# Substitutions in a nanobody designed against an AIG2-like domain protein

The target was a gamma-glutamylcyclotransferase AIG2-like domain-containing protein from Gammaproteobacteria.

Target sequence: MKTYLFVYGTLRRSLSHHNRLTVAAEFISLATMQGKLYLPATYPGAIDSDDNDDRVAGEVYRIINESCLLESLDDYEACSPRYQTPHEYCRVQRPVQLLDGAMLTAWVYLYNWPVTNLPIVPSGDFLHCIQQ

Starting nanobody (VHH), numbered sequentially along the chain: QGQLVESGGGLVQPGGSLRLSCADAGDGFSLYAVAWYRQAPGKERELVARIAINGFALYADFVKGRFTISRDNAKSTLYLQMNSLKPEDTAMYYCARQISPPPRNYYWGQGTRVTVSA

All structures and binding outcomes below were estimated by computation, and none was measured.

## Round 1: N54D+S100D

The N54D+S100D variant was predicted to lose affinity relative to the starting design, the initial baseline. The substitutions put negative charges in place of neutral polar groups in CDR2 and CDR3. Neither binder could be placed reliably on the target, so no contact explained the loss, and the pair was dropped.

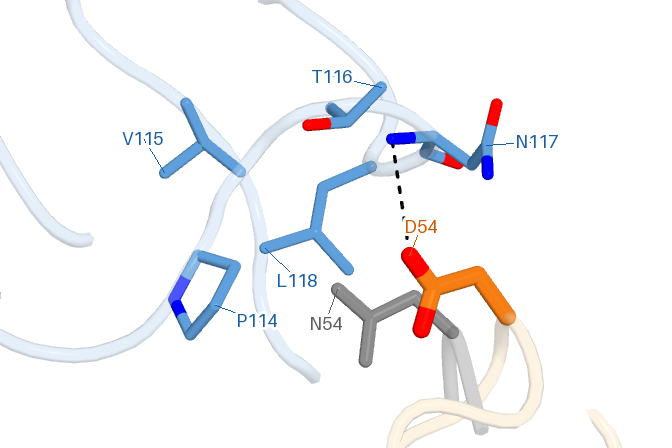
N54D near target residues P114 to L118, with the old side chain gray, the new one orange and the target residues blue. Each close-up shows one of several predicted models, with close polar atoms joined by dashes; only those that persist from model to model count as bonds in the text.

## Round 2: F56V

The F56V variant was modelled as binding less tightly than the baseline and was discarded. A small branched side chain replaced an aromatic ring in CDR2. The ring may have offered useful packing surface, but the binding mode was uncertain both before and after.

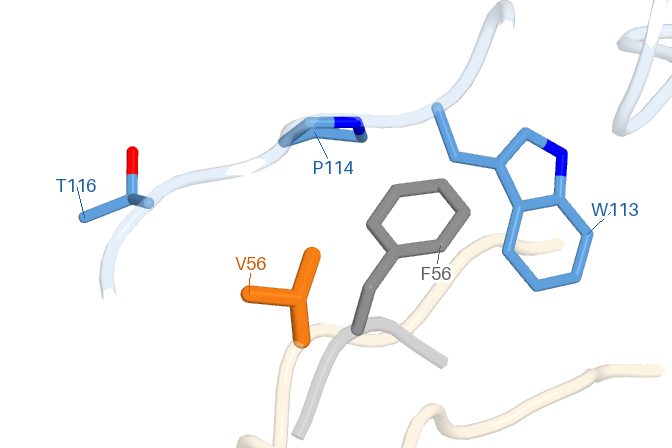
F56V with target residues W113, P114 and T116.

## Round 3: P103Q

Compared with the baseline, the binder carrying P103Q showed essentially no change in predicted affinity. Exchanging a rigid CDR3 proline for flexible, polar glutamine left the pose unresolved, and the starting design remained the baseline.

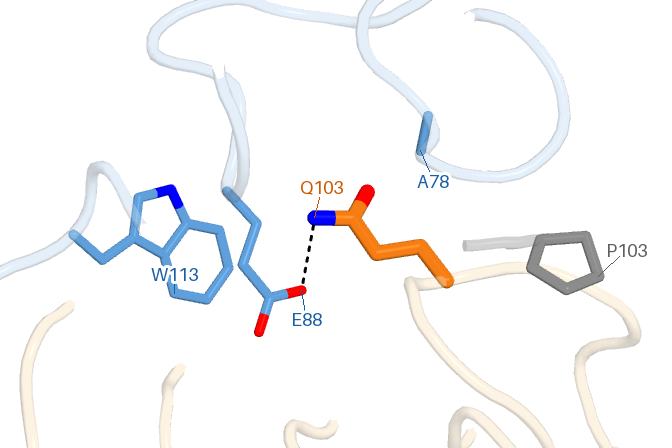
P103Q, with the old binder laid onto the new pose, near target residues A78, E88 and W113.

## Round 4: P102L+R104I

The P102L+R104I variant was expected to lose affinity and was not kept. CDR3 gave up a backbone constraint and a positive charge for two aliphatic side chains. Without a dependable pose for either binder, the cause could not be traced.

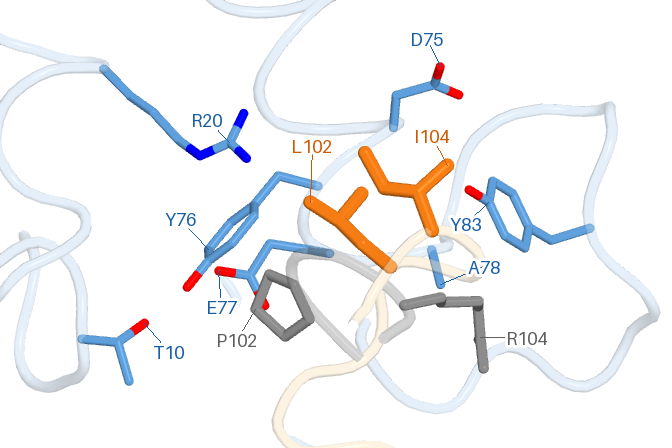
P102L+R104I near target residues T10, R20, D75 to A78, and Y83.

## Round 5: I53N

The I53N variant was computed to bind more weakly than the baseline, so isoleucine stayed. A polar amide had replaced a hydrophobic, β-branched side chain in CDR2, but neither model was certain enough to show what it touched.

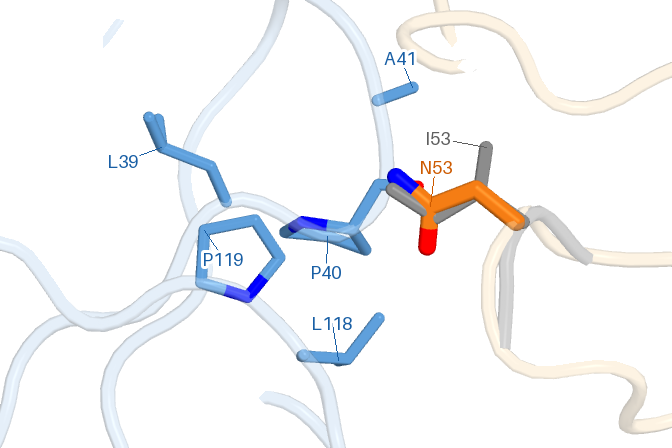
I53N with target residues L39, P40, A41 and L118.

## Round 6: N54L+R104F

Relative to the baseline, the binder carrying N54L+R104F showed a predicted loss of affinity and was set aside. Hydrophobic groups replaced side chains capable of hydrogen bonding in CDR2 and CDR3. Again, neither binder had a reliable pose to interpret.

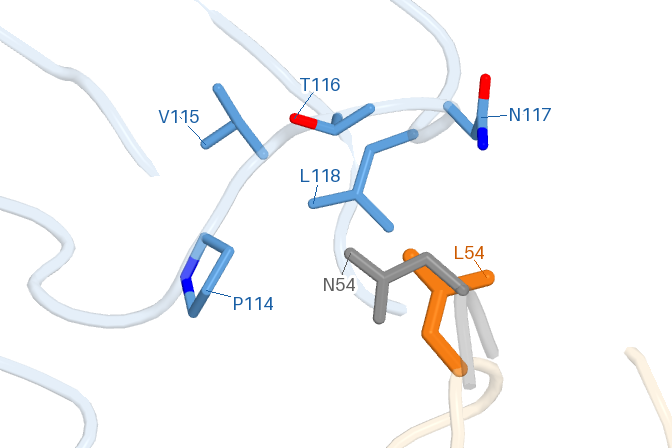
N54L beside target residues P114 to L118.

## Round 7: F56Y+S100G

The F56Y+S100G variant was predicted to gain affinity and became the baseline. A defined pose emerged in which Y56 of CDR2, still aromatic but now bearing a hydroxyl, lay against target W113 and P114. G100 of CDR3 only grazed target Y43. Aromatic rings generally pack well with tryptophan and proline, and glycine may have let CDR3 adopt a more suitable shape, but the two effects were not separated.

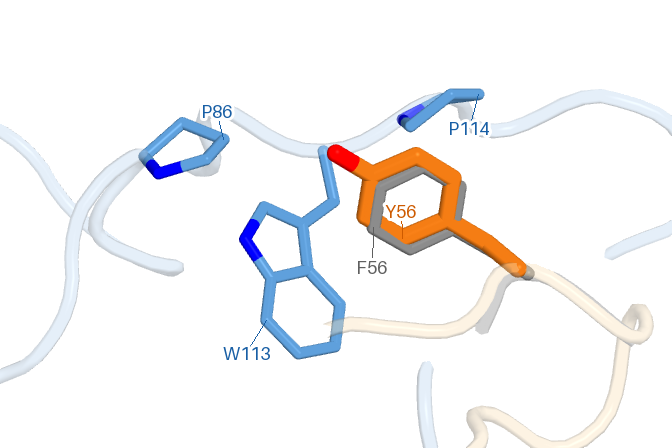
F56Y with target residues P86, W113 and P114.

## Round 8: L58P

The L58P variant was modelled as binding more tightly than the baseline and was carried forward. In CDR2, leucine had contacted target Q84, P86 and W113, whereas proline kept only P86 and W113.

CDR3 contacts also changed. Binder P101 exchanged target Y43 for T10, and binder P103 left target Y83 while gaining E77 and Y89. Because position 58 acquired no new partner, the benefit may have come from a stiffer backbone or from the reseating of CDR3.

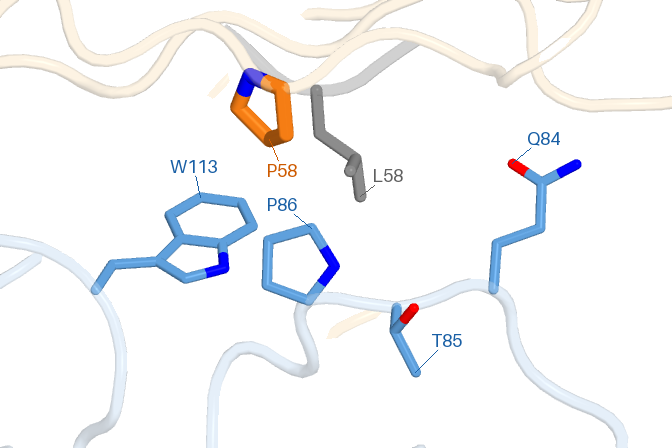
L58P with target residues Q84, T85, P86 and W113.

## Round 9: G100V+P103L

Compared with the baseline, the binder carrying G100V+P103L showed lower computed affinity, and both CDR3 substitutions were dropped. V100 made only glancing contact with target H17, Y43 and Y76. L103 retained target A78 but lost the proline's packing against E77 and Y89. Binder P101 regained target Y43, while binder R104 lost target Y83. The bulkier loop may have fitted less well, though neither substitution could be singled out.

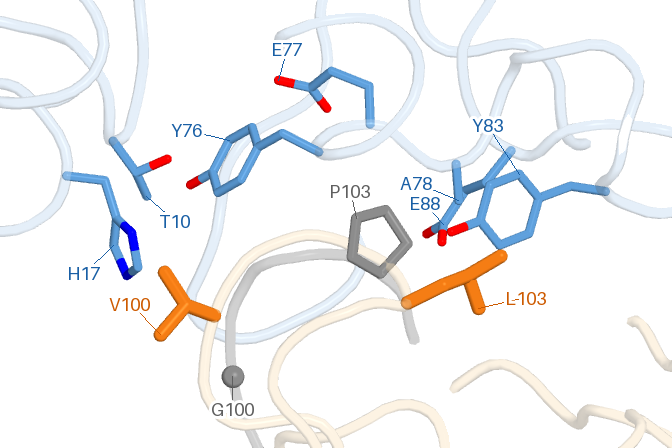
G100V+P103L near target residues H17, Y76, E77, A78 and Y83.

## Round 10: A52M+I53T

The A52M+I53T variant was expected to gain affinity and became the baseline. In CDR2, A52 had rested against target W113, and the longer methionine reached target P40 as well. I53 had packed against target P40 and L118, whereas threonine hydrogen-bonded to the P40 backbone and contacted A41.

The pose shifted. Binder R50 formed a hydrogen bond to target Y43, while binder Q98 lost its bond and packing there. Binder N54 met target N117, framework residue D61 gained a backbone hydrogen bond to target Q84, and binder P58 lost target P86. Wider nonpolar coverage and a partner for the target backbone plausibly helped, but the credit belonged to the pair.

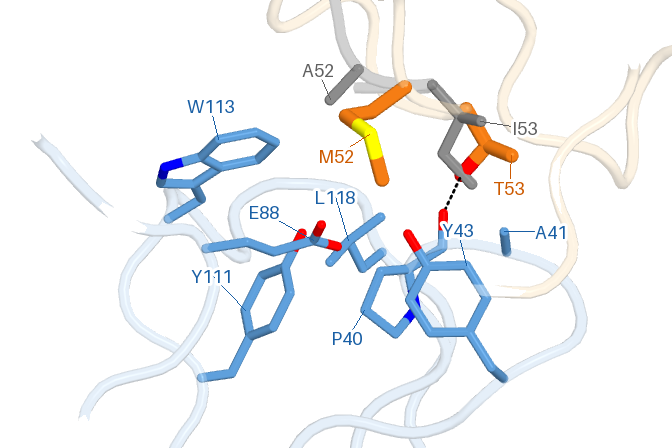
A52M+I53T with target residues P40, A41, Y43, W113 and L118.

## Round 11: P103G

The P103G variant was predicted to bind about as tightly as the baseline, which was retained. In the shifted pose, P103 of CDR3 merely brushed target Y83, and glycine made no persistent contact. There was apparently little to lose at this position.

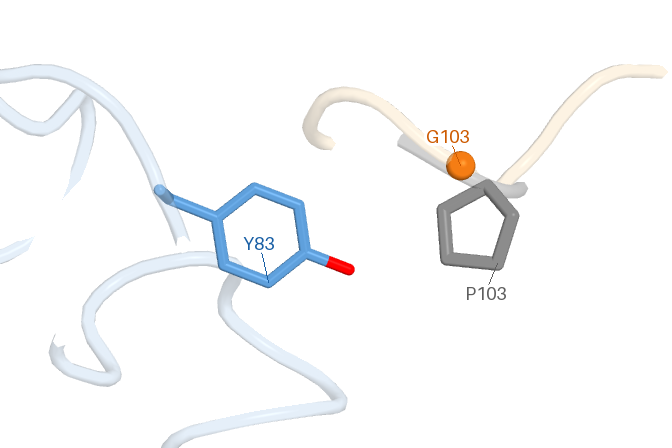
P103G beside target residue Y83.

## Round 12: L31I+Y56L

Against the baseline, the binder carrying L31I+Y56L showed a modelled loss of affinity and was discarded. In CDR1, L31 had lightly touched target A41 and T42, while isoleucine packed against T42 and formed a backbone-to-backbone hydrogen bond with it.

In CDR2, however, L56 kept target W113 but lost P114. Binder M52 also lost target P40, and binder N54 lost its hydrogen bond to the target P114 backbone. Removing the aromatic ring may have loosened CDR2 by more than CDR1 could offset, consistent with the earlier F56V result.

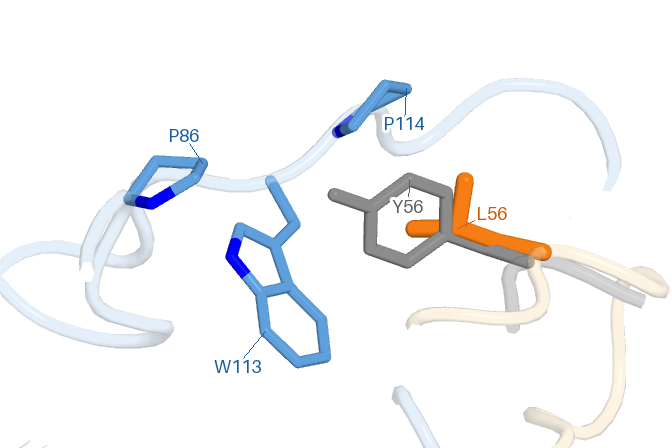
Y56L with target residues P86, W113 and P114.

## Round 13: V34M

The V34M variant was computed to keep roughly the affinity of the baseline and was not adopted. Neither valine nor the longer methionine at this CDR1 position made lasting contact with the target, which probably explained the indifference.

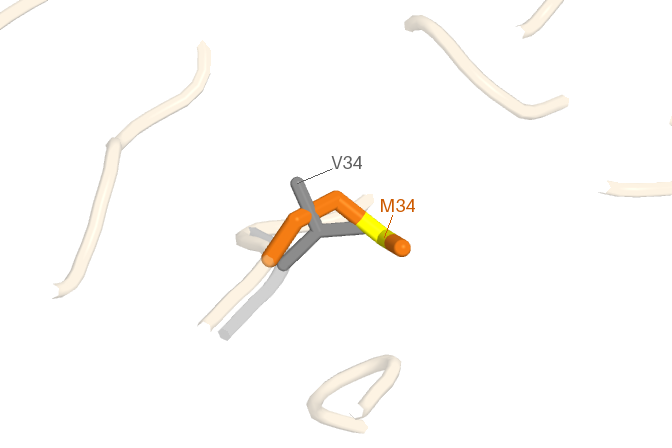
V34M, with no target residue close enough to be drawn.

## Round 14: T53N+P102F

The T53N+P102F variant was predicted to bind less tightly than the baseline and was dropped. N53 in CDR2 preserved the hydrogen bond to the target P40 backbone, added one between the backbones, and packed against P40 instead of A41. In CDR3, P102 had skimmed target D75, Y76, A78 and Y83, whereas phenylalanine lay against target H17. Binder Q98 regained packing with target Y43.

These contacts did not explain the loss, although asparagine at position 53 had also fared worse in round 5.

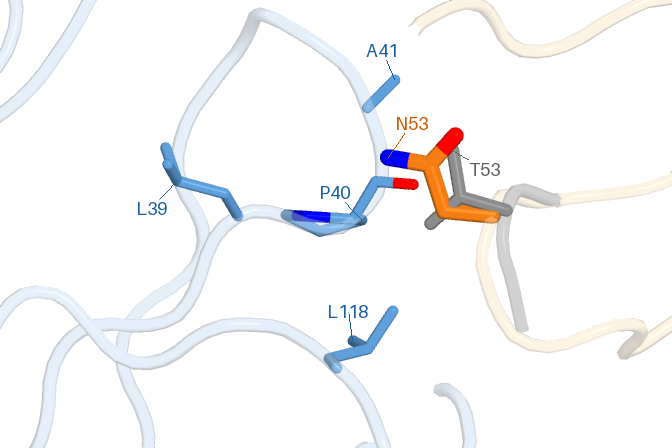
T53N with target residues L39, P40, A41 and L118.

## Round 15: Y32L

Compared with the baseline, the binder carrying Y32L showed no clear change in expected affinity, and tyrosine stayed. This CDR1 ring had packed against target T42, while leucine only grazed A41 and T42. The packing therefore seemed to contribute little.

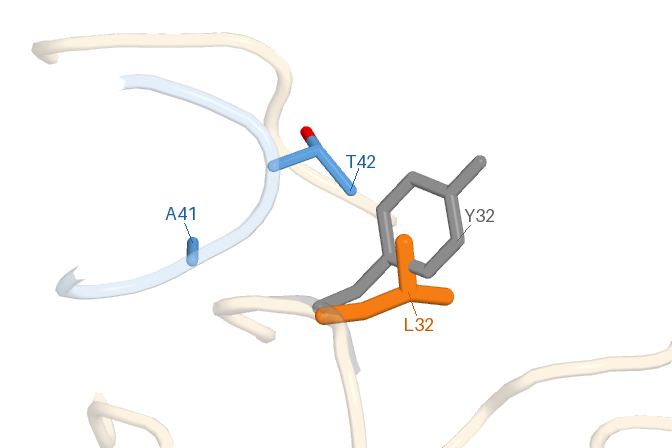
Y32L with target residues A41 and T42.

## Round 16: I99F+P102V

The I99F+P102V variant was predicted to have about the same affinity, leaving the baseline unchanged. In CDR3, I99 had been in marginal contact with target H17, Y43 and T42, and phenylalanine only brushed the latter two. V102 packed more closely than proline against target Y76 and A78, but binder R104 came near target R20. Repulsion between these positive charges may have cancelled any packing benefit.

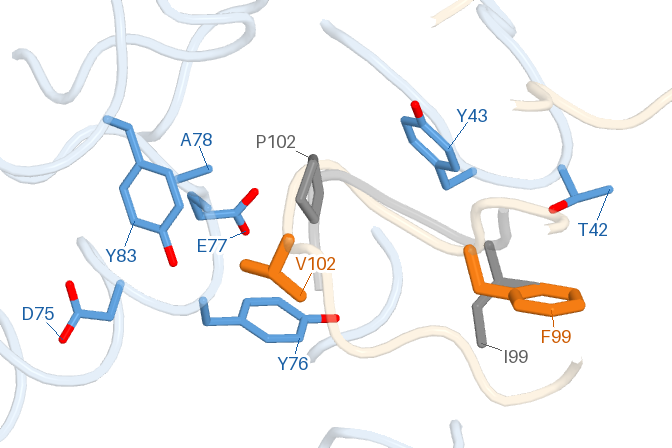
I99F+P102V with target residues T42, Y43, Y76 and A78.

## Round 17: P58E+I99R

The P58E+I99R variant was modelled as binding more weakly than the baseline and was not kept. E58 in CDR2 still contacted target W113, but binder R50 lost its packing against that ring. R99 in CDR3 remained peripheral, just reaching target T42 and Y43. A flexible, charged residue may have suited the tryptophan surface less well than proline, although an effect of I99R could not be excluded.

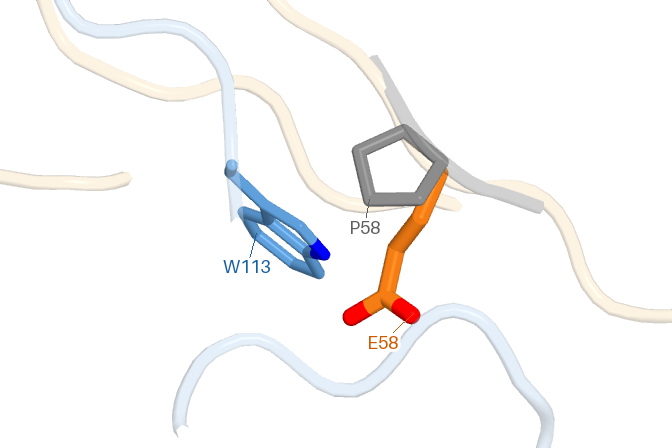
P58E beside target residue W113.

## A52M+I53T+F56Y+L58P+S100G

The best design overall was the baseline established in round 10. Its predicted binding was far better than that of the starting design, and its interface was modelled with moderate confidence.

Final sequence: QGQLVESGGGLVQPGGSLRLSCADAGDGFSLYAVAWYRQAPGKERELVARIMTNGYAPYADFVKGRFTISRDNAKSTLYLQMNSLKPEDTAMYYCARQIGPPPRNYYWGQGTRVTVSA

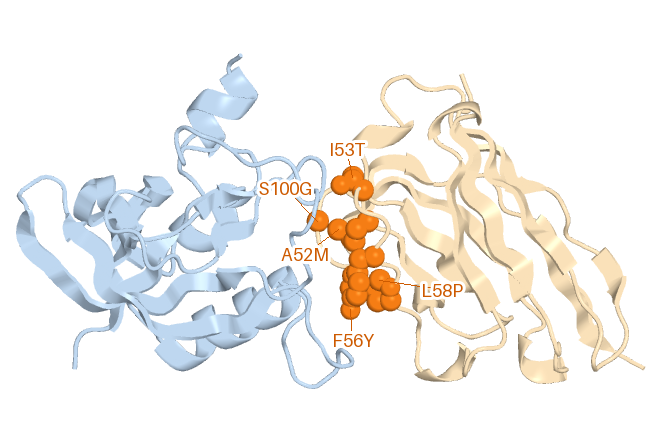
The whole final complex, with the target pale blue, the binder pale orange and the side chains that differ from the start as orange spheres.

The predictions favored an interface centered on CDR2. Binder R50, M52, Y56 and P58 gathered around target W113, with M52 extending to target P40 and Y56 to target P114. The preferred side chains were an aromatic ring at 56, proline at 58, and a long nonpolar group at 52 paired with a small hydrogen-bonding one at 53, along with glycine at 100 in CDR3. Of the retained substitutions, only L58P was tested alone.

Polar contacts surrounded this patch in the model. Binder R50 hydrogen-bonded to target Y43 and formed a salt bridge with target E88. Binder T53 bonded to the target backbone at P40, and binder N54 did so at P114 and T116, while binder Y59 and D61 made backbone hydrogen bonds to target Q84. In CDR3, P101 lay against target E77 and Y89, and R104 combined a salt bridge to target E77 with hydrogen bonds to target T10 and Y76.

The predictions disfavored aliphatic residues at binder position 56 and asparagine at 53. On the weaker evidence of paired substitutions, they also argued against replacing N54 or R104, enlarging position 100, or adding charges at 58 and 99. Single substitutions at 32, 34 and 103 made little predicted difference.